Side-chain replacements in a nanobody directed at a bacterial nucleotidyltransferase domain

A surface that combines carboxylates with aromatic and aliphatic side chains poses a double problem: a binder must cover the nonpolar groups while compensating any charges that it strips of water. The site considered here, on a bacterial polymerase beta nucleotidyltransferase domain-containing protein, was of this kind, and the binder was a nanobody (VHH). Nothing was tested at the bench; all structures and effects on binding were computed.

Target sequence: MTCKLSINEKNMIKKRIKDILSSEEEVQKIVVFGSFLESDMPNDIDIAVFQNSSNDYLPLSMKYRRLLRGLLPTIPYDIVPIHFYAKGSFLEHIKTGDIIFER

Starting nanobody sequence: QLQLQESGPGLVKPSETLSLTCTVSGGSISSGGYFWGWIRQPPGKGLEWIGHILNGRKPYYNPSLENRVTISVDTSKNQFSLKLSSVTAADTAVYYCARSDPGRPSSGDDGYRGQGTLVTVSS

This is the structural model for those sequences.
Amino acid sequence: MTCKLSINEKNMIKKRIKDILSSEEEVQKIVVFGSFLESDMPNDIDIAVFQNSSNDYLPLSMKYRRLLRGLLPTIPYDIVPIHFYAKGSFLEHIKTGDIIFER
Amino acid sequence: QLQLQESGPGLVKPSETLSLTCTVSGGSISSGGYFWGWIRQPPGKGLEWIGHILNGRKPYYNPSLENRVTISVDTSKNQFSLKLSSVTAADTAVYYCARSDPGRPSSGDDGYRGQGTLVTVSS
């Protein structure tokens, strides 16, 4: 069992993700989704990062993960860079998420 | 040239489990940056997202189906699969496997989708 998170602890985690990632110029919107929103003991933190650069998925994923390294609780997190104009059915599960940043 | 091919039974009895496999050639499902998933189209209706797996590892499911659906990966065979339990006539549809690229702008699900396979739920 990783740990129980209060609402205040979750809000501090969201604010930290927002503060760190929104400083990158290409980042347009950040959405947290999945079990983090619904459980006191989430398995992980799912973070969708909508961005408008021409960079490929893996370099962006590595950059954002590097920026967050050591700055969040030890709960696992998944970072999903998404082009701002990307479309597709994969977005359906992100639509129910919590928008923590939007330019 | 990436190709996706659905396989599995075209007829499933009510209350049983629908089981399909997608075989991928011309690319690896372990490659980073892609969602590999299943969509369906019931007769006369629009496309419905079932679920997908990111980078061959983490599944995400349509909430309306999540208690009945499992998507799994066999990286050694470069295949991923769909199991949908407790089917009813409402699950009759053309089922497609597909790859989506979230890193690029597109006009919808990207252009890599199988030809589709009709699955009929009937006694």

Residues were numbered sequentially along each chain, without an antibody numbering scheme. The target's site included the acidic Asp44, Asp46 and Asp78, the helical residues Tyr57 and Leu58, and a strand and loop leading from Val80 into the helix bearing Phe90 and His93. Every replacement was made in the nanobody, and each mutant was compared with the template, meaning the best design up to that point.

(1) In p.Gly32Asp + p.Arg104Gly, both original residues were peripheral: Gly32 in CDR1 grazed the target's Leu58, and Arg104 in CDR3 brushed its His83 and Ala86. The mutant was a far poorer predicted binder than the starting template. It could not be placed reliably on the target, and such faint original contacts did not explain so large a loss.

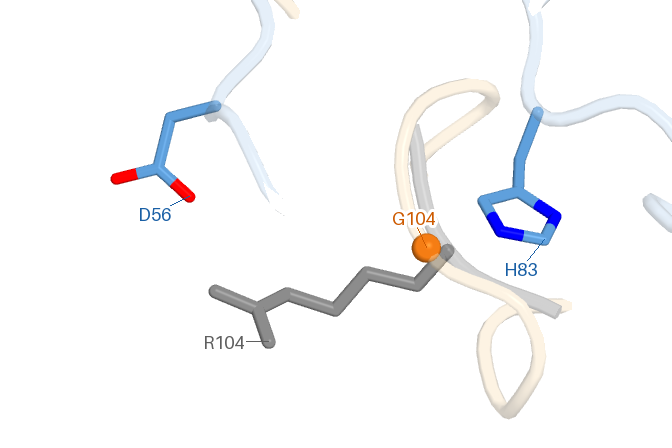
The p.Arg104Gly replacement, with the old residue in gray, the new one in orange, and the target's Asp56 and His83 in blue. Only one of the repeated predictions is pictured each time, with dashes for its possible hydrogen bonds; the text follows the consensus of the predictions, so the two can differ.

(2) The pair p.Tyr60Asn + p.Asp109Asn altered CDR2 and CDR3. Tyr60 had rested against the target's Phe33, Asp46 and His93 and hydrogen-bonded to Asp46, while Asp109 had bonded to target Ser89. This mutant underperformed in silico. No dependable binding geometry emerged; asparagine was plausibly too short to stand in for tyrosine, although either replacement could have been responsible.

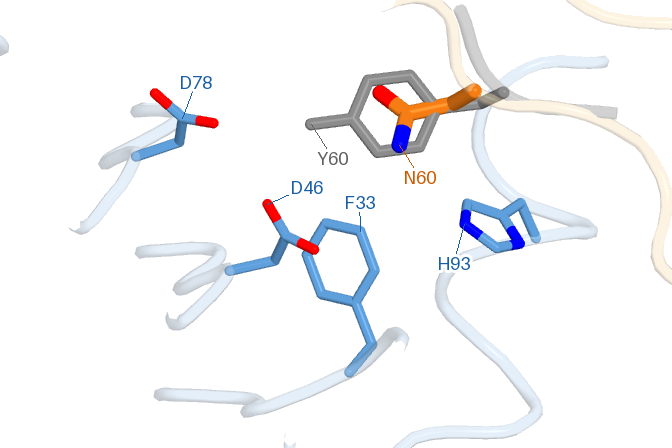
The p.Tyr60Asn replacement beside target Phe33, Asp46, Asp78 and His93.

(3) With p.Phe35Leu + p.Asp109Gly, the changes fell on a CDR1 ring lying against target Val80 and Phe90 and on the aspartate bonded to target Ser89. A poorer predicted binder resulted. Its placement was uncertain, so lost aromatic surface and a lost hydrogen bond remained only possible causes.

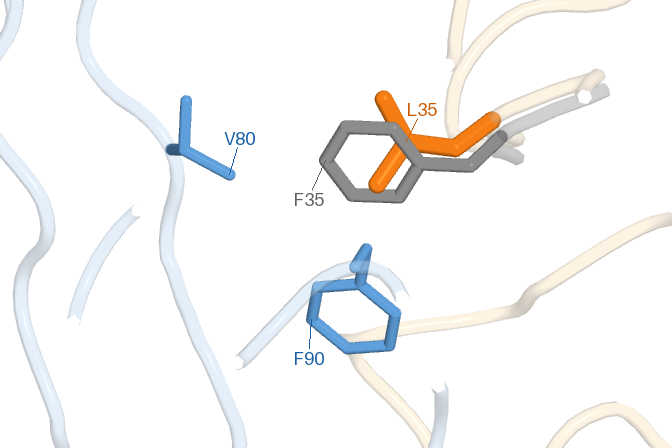
The p.Phe35Leu replacement with target Val80 and Phe90.

(4) The single replacement p.Pro102Leu concerned a CDR3 proline that touched the target's Tyr57, Ile82 and Phe90 and shared a backbone hydrogen bond with its His83. The mutant underperformed in silico and gave no trustworthy pose. In this template, the loop may have depended on the rigidity of proline.

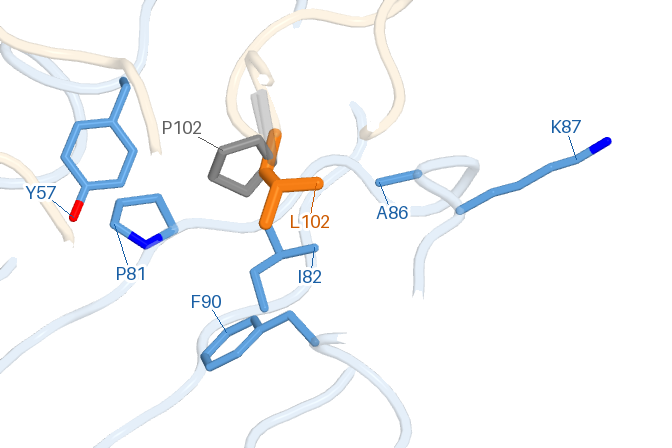
The p.Pro102Leu replacement among target residues including Tyr57, Ile82 and Phe90.

(5) In p.Tyr60Lys + p.Pro102Val, the same proline was exchanged along with the tyrosine that met target Phe33, Asp46 and His93. The outcome was a poorer predicted binder, whose contacts could not be assigned with confidence. Lysine might have complemented the acid but offered no ring for packing, and its effect was inseparable from that of valine.

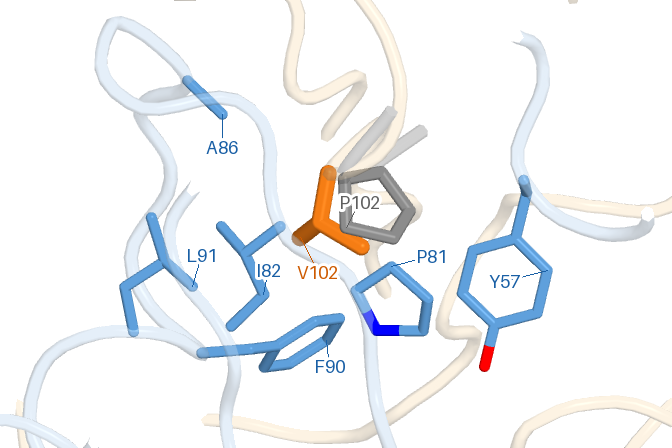
The p.Pro102Val replacement near target Tyr57, Ile82, Phe90 and Leu91.

(6) The replacement p.His52Tyr enlarged a CDR2 side chain that lay against target Phe90. This mutant outperformed the starting design in silico and became the template. Tyr52 kept that contact, and the nanobody's Trp49 and Tyr60 also reached Phe90, while its Ser100 withdrew. Nanobody Pro63 took over from Tyr60 against target His93, and Trp49 left target Glu92. A fuller aromatic enclosure of Phe90 was the likely benefit.

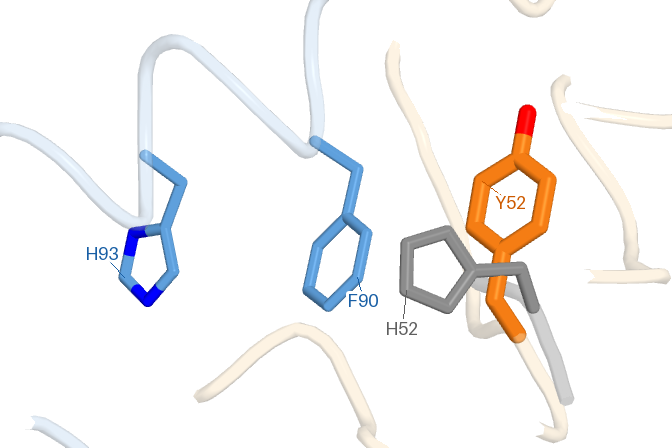
The p.His52Tyr replacement with target Phe90 and His93.

(7) Both parts of p.Pro102Leu + p.Gly111Glu lay in CDR3, where Pro102 touched target Tyr57 and Ile82 and bonded to the His83 backbone, and Gly111 had no lasting partner. The mutant was a better predicted binder, and both replacements were carried forward. Leu102 preserved the proline's contacts, while Glu111 settled against target Gly88 and Ser89, hydrogen-bonding to the serine's backbone and side chain. The pose shifted: nanobody Tyr52 bonded to target His93, Ile39 reached target Phe90, and Phe35 exchanged target Val80 for Leu91. Since leucine alone had been unfavorable earlier, anchoring by glutamate at the start of the helix probably helped, although the template had also changed in between.

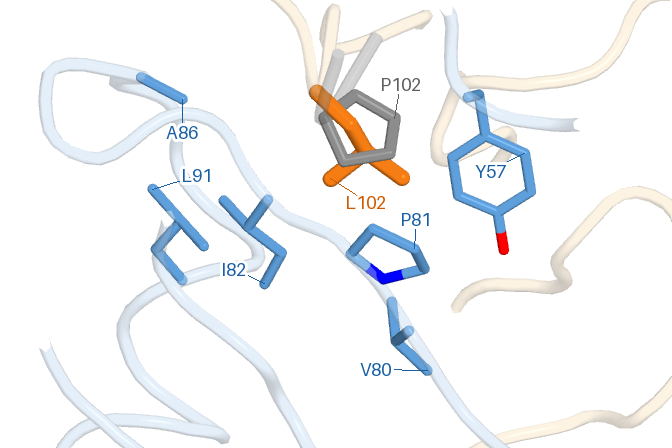
The p.Pro102Leu replacement near target Tyr57, Val80, Ile82 and Leu91.

(8) The combination p.Gly32Tyr + p.Gly103Ser added side chains where Gly32 had only skimmed target Tyr57, and Gly103 target His83 and Ala86. It outperformed the template in silico and succeeded it. Tyr32 lay against target Tyr57 and Leu58, and Ser103 also met Tyr57, although Phe35 left target Leu91 and Leu102 left target Ile82. Covering Tyr57 from both CDR1 and CDR3 plausibly accounted for the gain.

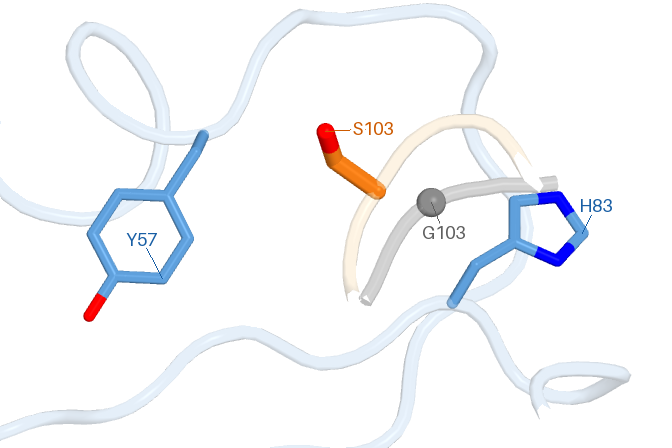
The p.Gly103Ser replacement with target Tyr57 and His83.

(9) Starting residues were restored in p.Tyr52His + p.Ser103Gly. Tyr52 had contacted target Phe90 and His93, hydrogen-bonding to the latter, and Ser103 had touched target Tyr57. This was a poorer predicted binder. His52 retained only Phe90, Gly103 merely grazed target His83 and Ala86, and nanobody Glu111 lost its packing against target Ser89, suggesting a looser fit at both helices.

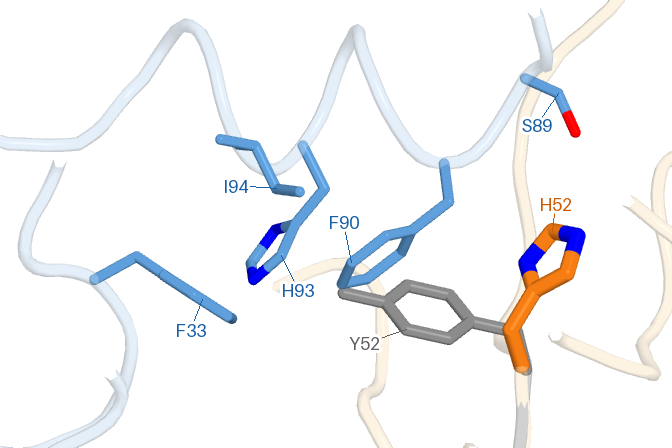
The p.Tyr52His replacement near target Phe33, Ser89, Phe90 and His93.

(10) In p.Asp110Phe, an aromatic ring replaced a CDR3 carboxylate that lay against target Lys87 and hydrogen-bonded to its backbone. The mutant underperformed by a wide margin in silico. Phe110 found no stable partner. Although nanobody Asp109 gained bonds to target Ser89, Tyr52 lost target His93 and nanobody Asn55 lost its packing against target Tyr57. Removing a polar anchor and adding bulk apparently disturbed the wider interface.

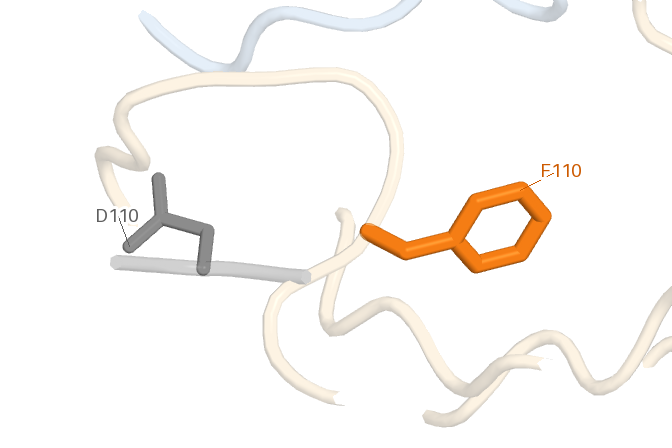
The p.Asp110Phe replacement, with the old binder laid onto the new pose and no target residue near enough to be drawn.

(11) The pair p.Lys58Ser + p.Ala98Lys involved a CDR2 lysine salt-bridged to target Asp44, Asp46 and Asp78, and a CDR3 alanine touching target Phe90. A much poorer predicted binder resulted. Ser58 made no persistent contact, though nanobody Arg57 took up a salt bridge with Asp78. Lys98 still met Phe90, but Glu111 lost its hydrogen bonds to target Ser89. Poorly compensated acids and a charge beside a nonpolar ring were both credible penalties.

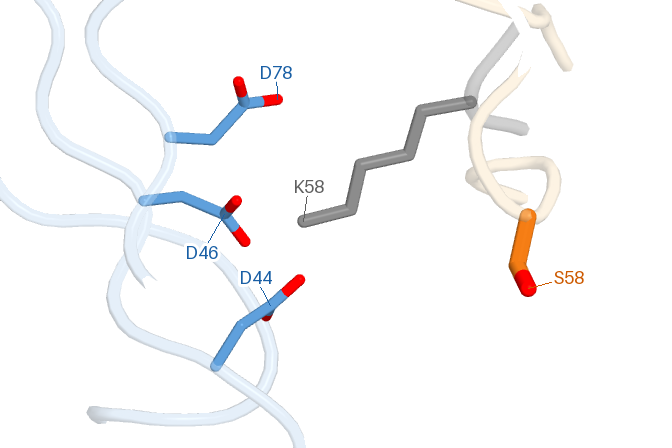
The p.Lys58Ser replacement with target Asp44, Asp46 and Asp78.

(12) With p.Leu102Tyr, a ring was introduced where leucine had touched target Tyr57 and bonded to the His83 backbone. In silico, the mutant underperformed severely. Tyr102 kept the backbone bond but traded Tyr57 for target Ile82, Ala86, Lys87, Gly88, Phe90 and Leu91. The nanobody shifted, parting its Phe35 from target Ile94 and its Ile39 from Phe90, and breaking the bond from Tyr52 to target His93. The ring seemed to win local packing at the expense of the overall fit.

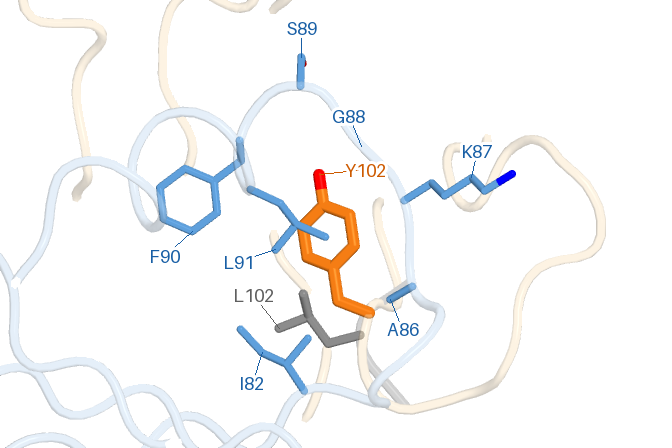
The p.Leu102Tyr replacement with target Ile82 and the segment from Ala86 to Leu91.

(13) On its own, p.Tyr52His exchanged the tyrosine that contacted target Phe90 and hydrogen-bonded to His93. It gave a far poorer predicted binder. Histidine kept Phe90 but lost His93, with no other contact changing, which implicated the reach and hydroxyl of tyrosine. The contacts did not explain why the loss exceeded that of mutant 9.

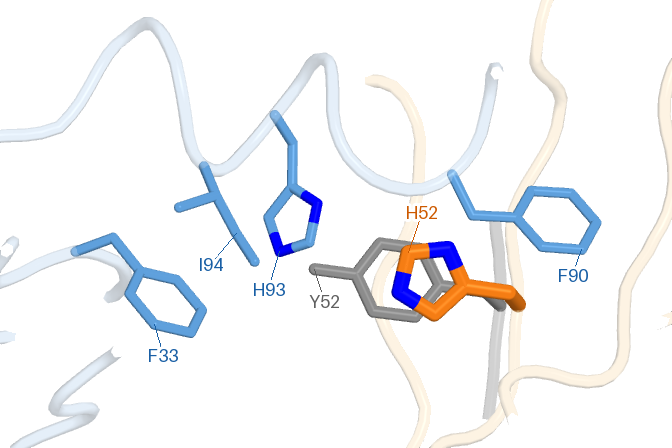
The p.Tyr52His replacement beside target Phe33, Phe90, His93 and Ile94.

(14) In p.Gly33Met + p.Asp110Ser, a CDR1 glycine just brushing target Tyr57 was changed together with the aspartate at target Lys87. The mutant underperformed in silico. Met33 lay against Tyr57, and Ser110 kept the backbone bond to Lys87 without the packing. Packing also lapsed between nanobody Asn55 and Tyr57, and between Lys58 and target Asp78, so the losses may have outweighed the added contact.

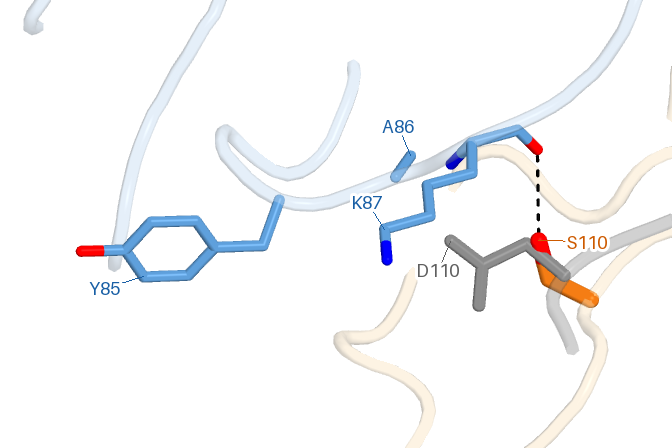
The p.Asp110Ser replacement with target Tyr85, Ala86 and Lys87.

(15) The replacements p.Lys58Arg + p.Ser103Gly affected the lysine at the target's aspartate cluster and the serine against its Tyr57. Together they made a poorer predicted binder. Arg58 preserved the salt bridges but not the packing against Asp78, and Gly103 gave up Tyr57. Either loss might have mattered, despite new contacts from Leu102 to target Ile82 and from Pro105 to target Ser54.

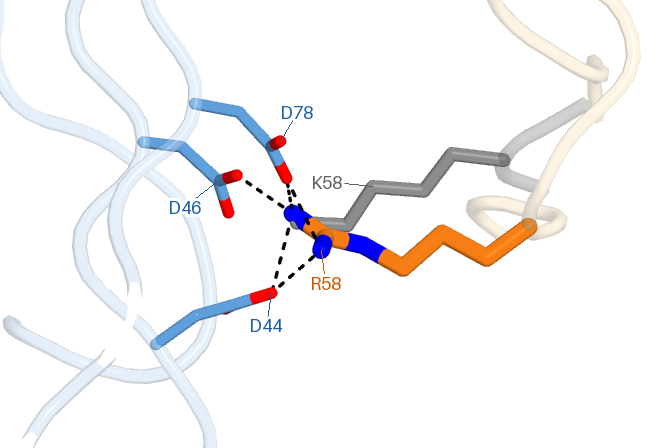
The p.Lys58Arg replacement beside target Asp44, Asp46 and Asp78.

(16) Within CDR1, p.Tyr32Trp + p.Gly37Val changed the ring covering target Tyr57 and Leu58 and a glycine at the edge of target Phe90. This combination underperformed in silico. Trp32 kept the same partners, whereas Val37 scarcely reached target Ser89. Nanobody Ser100 met Phe90 as Ile39 and Ala98 left it, and Glu111 lost packing against Ser89. Crowding by valine was plausible, but tryptophan could not be excluded as a cause.

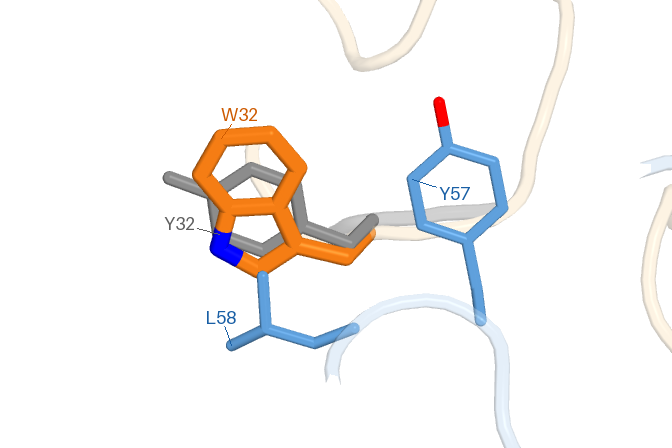
The p.Tyr32Trp replacement with target Tyr57 and Leu58.

(17) The replacement p.Phe35Asn put an amide where a ring had rested on target Phe90 and Ile94. The mutant was a poorer predicted binder. Asn35 held only Phe90, although nanobody Ser106 gained a backbone bond to target Tyr85 and contact with Lys87. A small polar group probably covered this nonpolar helix face less well.

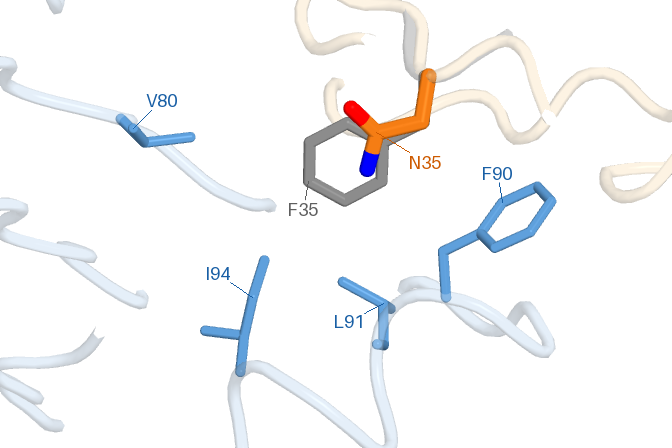
The p.Phe35Asn replacement with target Val80, Phe90, Leu91 and Ile94.

(18) In p.Leu54Thr, the residue exchanged was a CDR2 leucine in contact with target Val80. The mutant underperformed the template in silico. Thr54 had no consistent partner, presumably because it was too short to reach the valine.

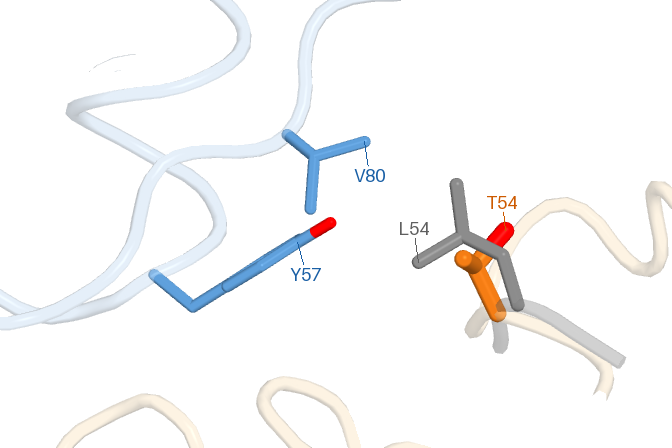
The p.Leu54Thr replacement with target Tyr57 and Val80.

The best design overall was mutant 8, carrying p.Gly32Tyr + p.His52Tyr + p.Pro102Leu + p.Gly103Ser + p.Gly111Glu. It was a far better predicted binder than the starting nanobody, and its interface was modelled with confidence.

Final nanobody sequence: QLQLQESGPGLVKPSETLSLTCTVSGGSISSYGYFWGWIRQPPGKGLEWIGYILNGRKPYYNPSLENRVTISVDTSKNQFSLKLSSVTAADTAVYYCARSDLSRPSSGDDEYRGQGTLVTVSS

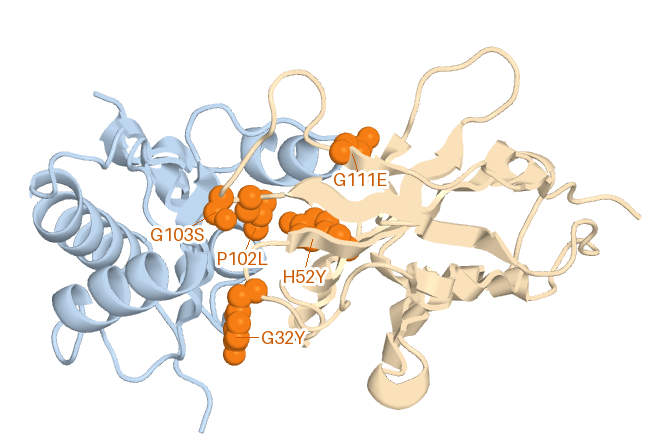
The whole final complex, with the target in pale blue, the binder in pale orange, and side chains that differ from the start as orange spheres.

Taken together, the predictions favored an aromatic enclosure of the target helix bearing Phe90, His93 and Ile94, supplied by the nanobody's Phe35, Trp49 and especially Tyr52, with its hydrogen bond to His93. They also favored leucine at position 54 against target Val80, and aspartate at 110 against the backbone of target Lys87. Other preferences rested on paired replacements and were less certain: Lys58 and Tyr60 at the target's acidic cluster, Glu111 at its Ser89, and Tyr32 and Ser103 around its Tyr57.

The predictions disfavored smaller or more polar residues at nanobody positions 35, 52 and 54, and the aromatic rings tried at 102 and 110. Position 102 accommodated proline or, alongside Tyr52 and Glu111, leucine. Additional contacts were generally not rewarded when they displaced the packing and hydrogen bonds already formed around the target's helices.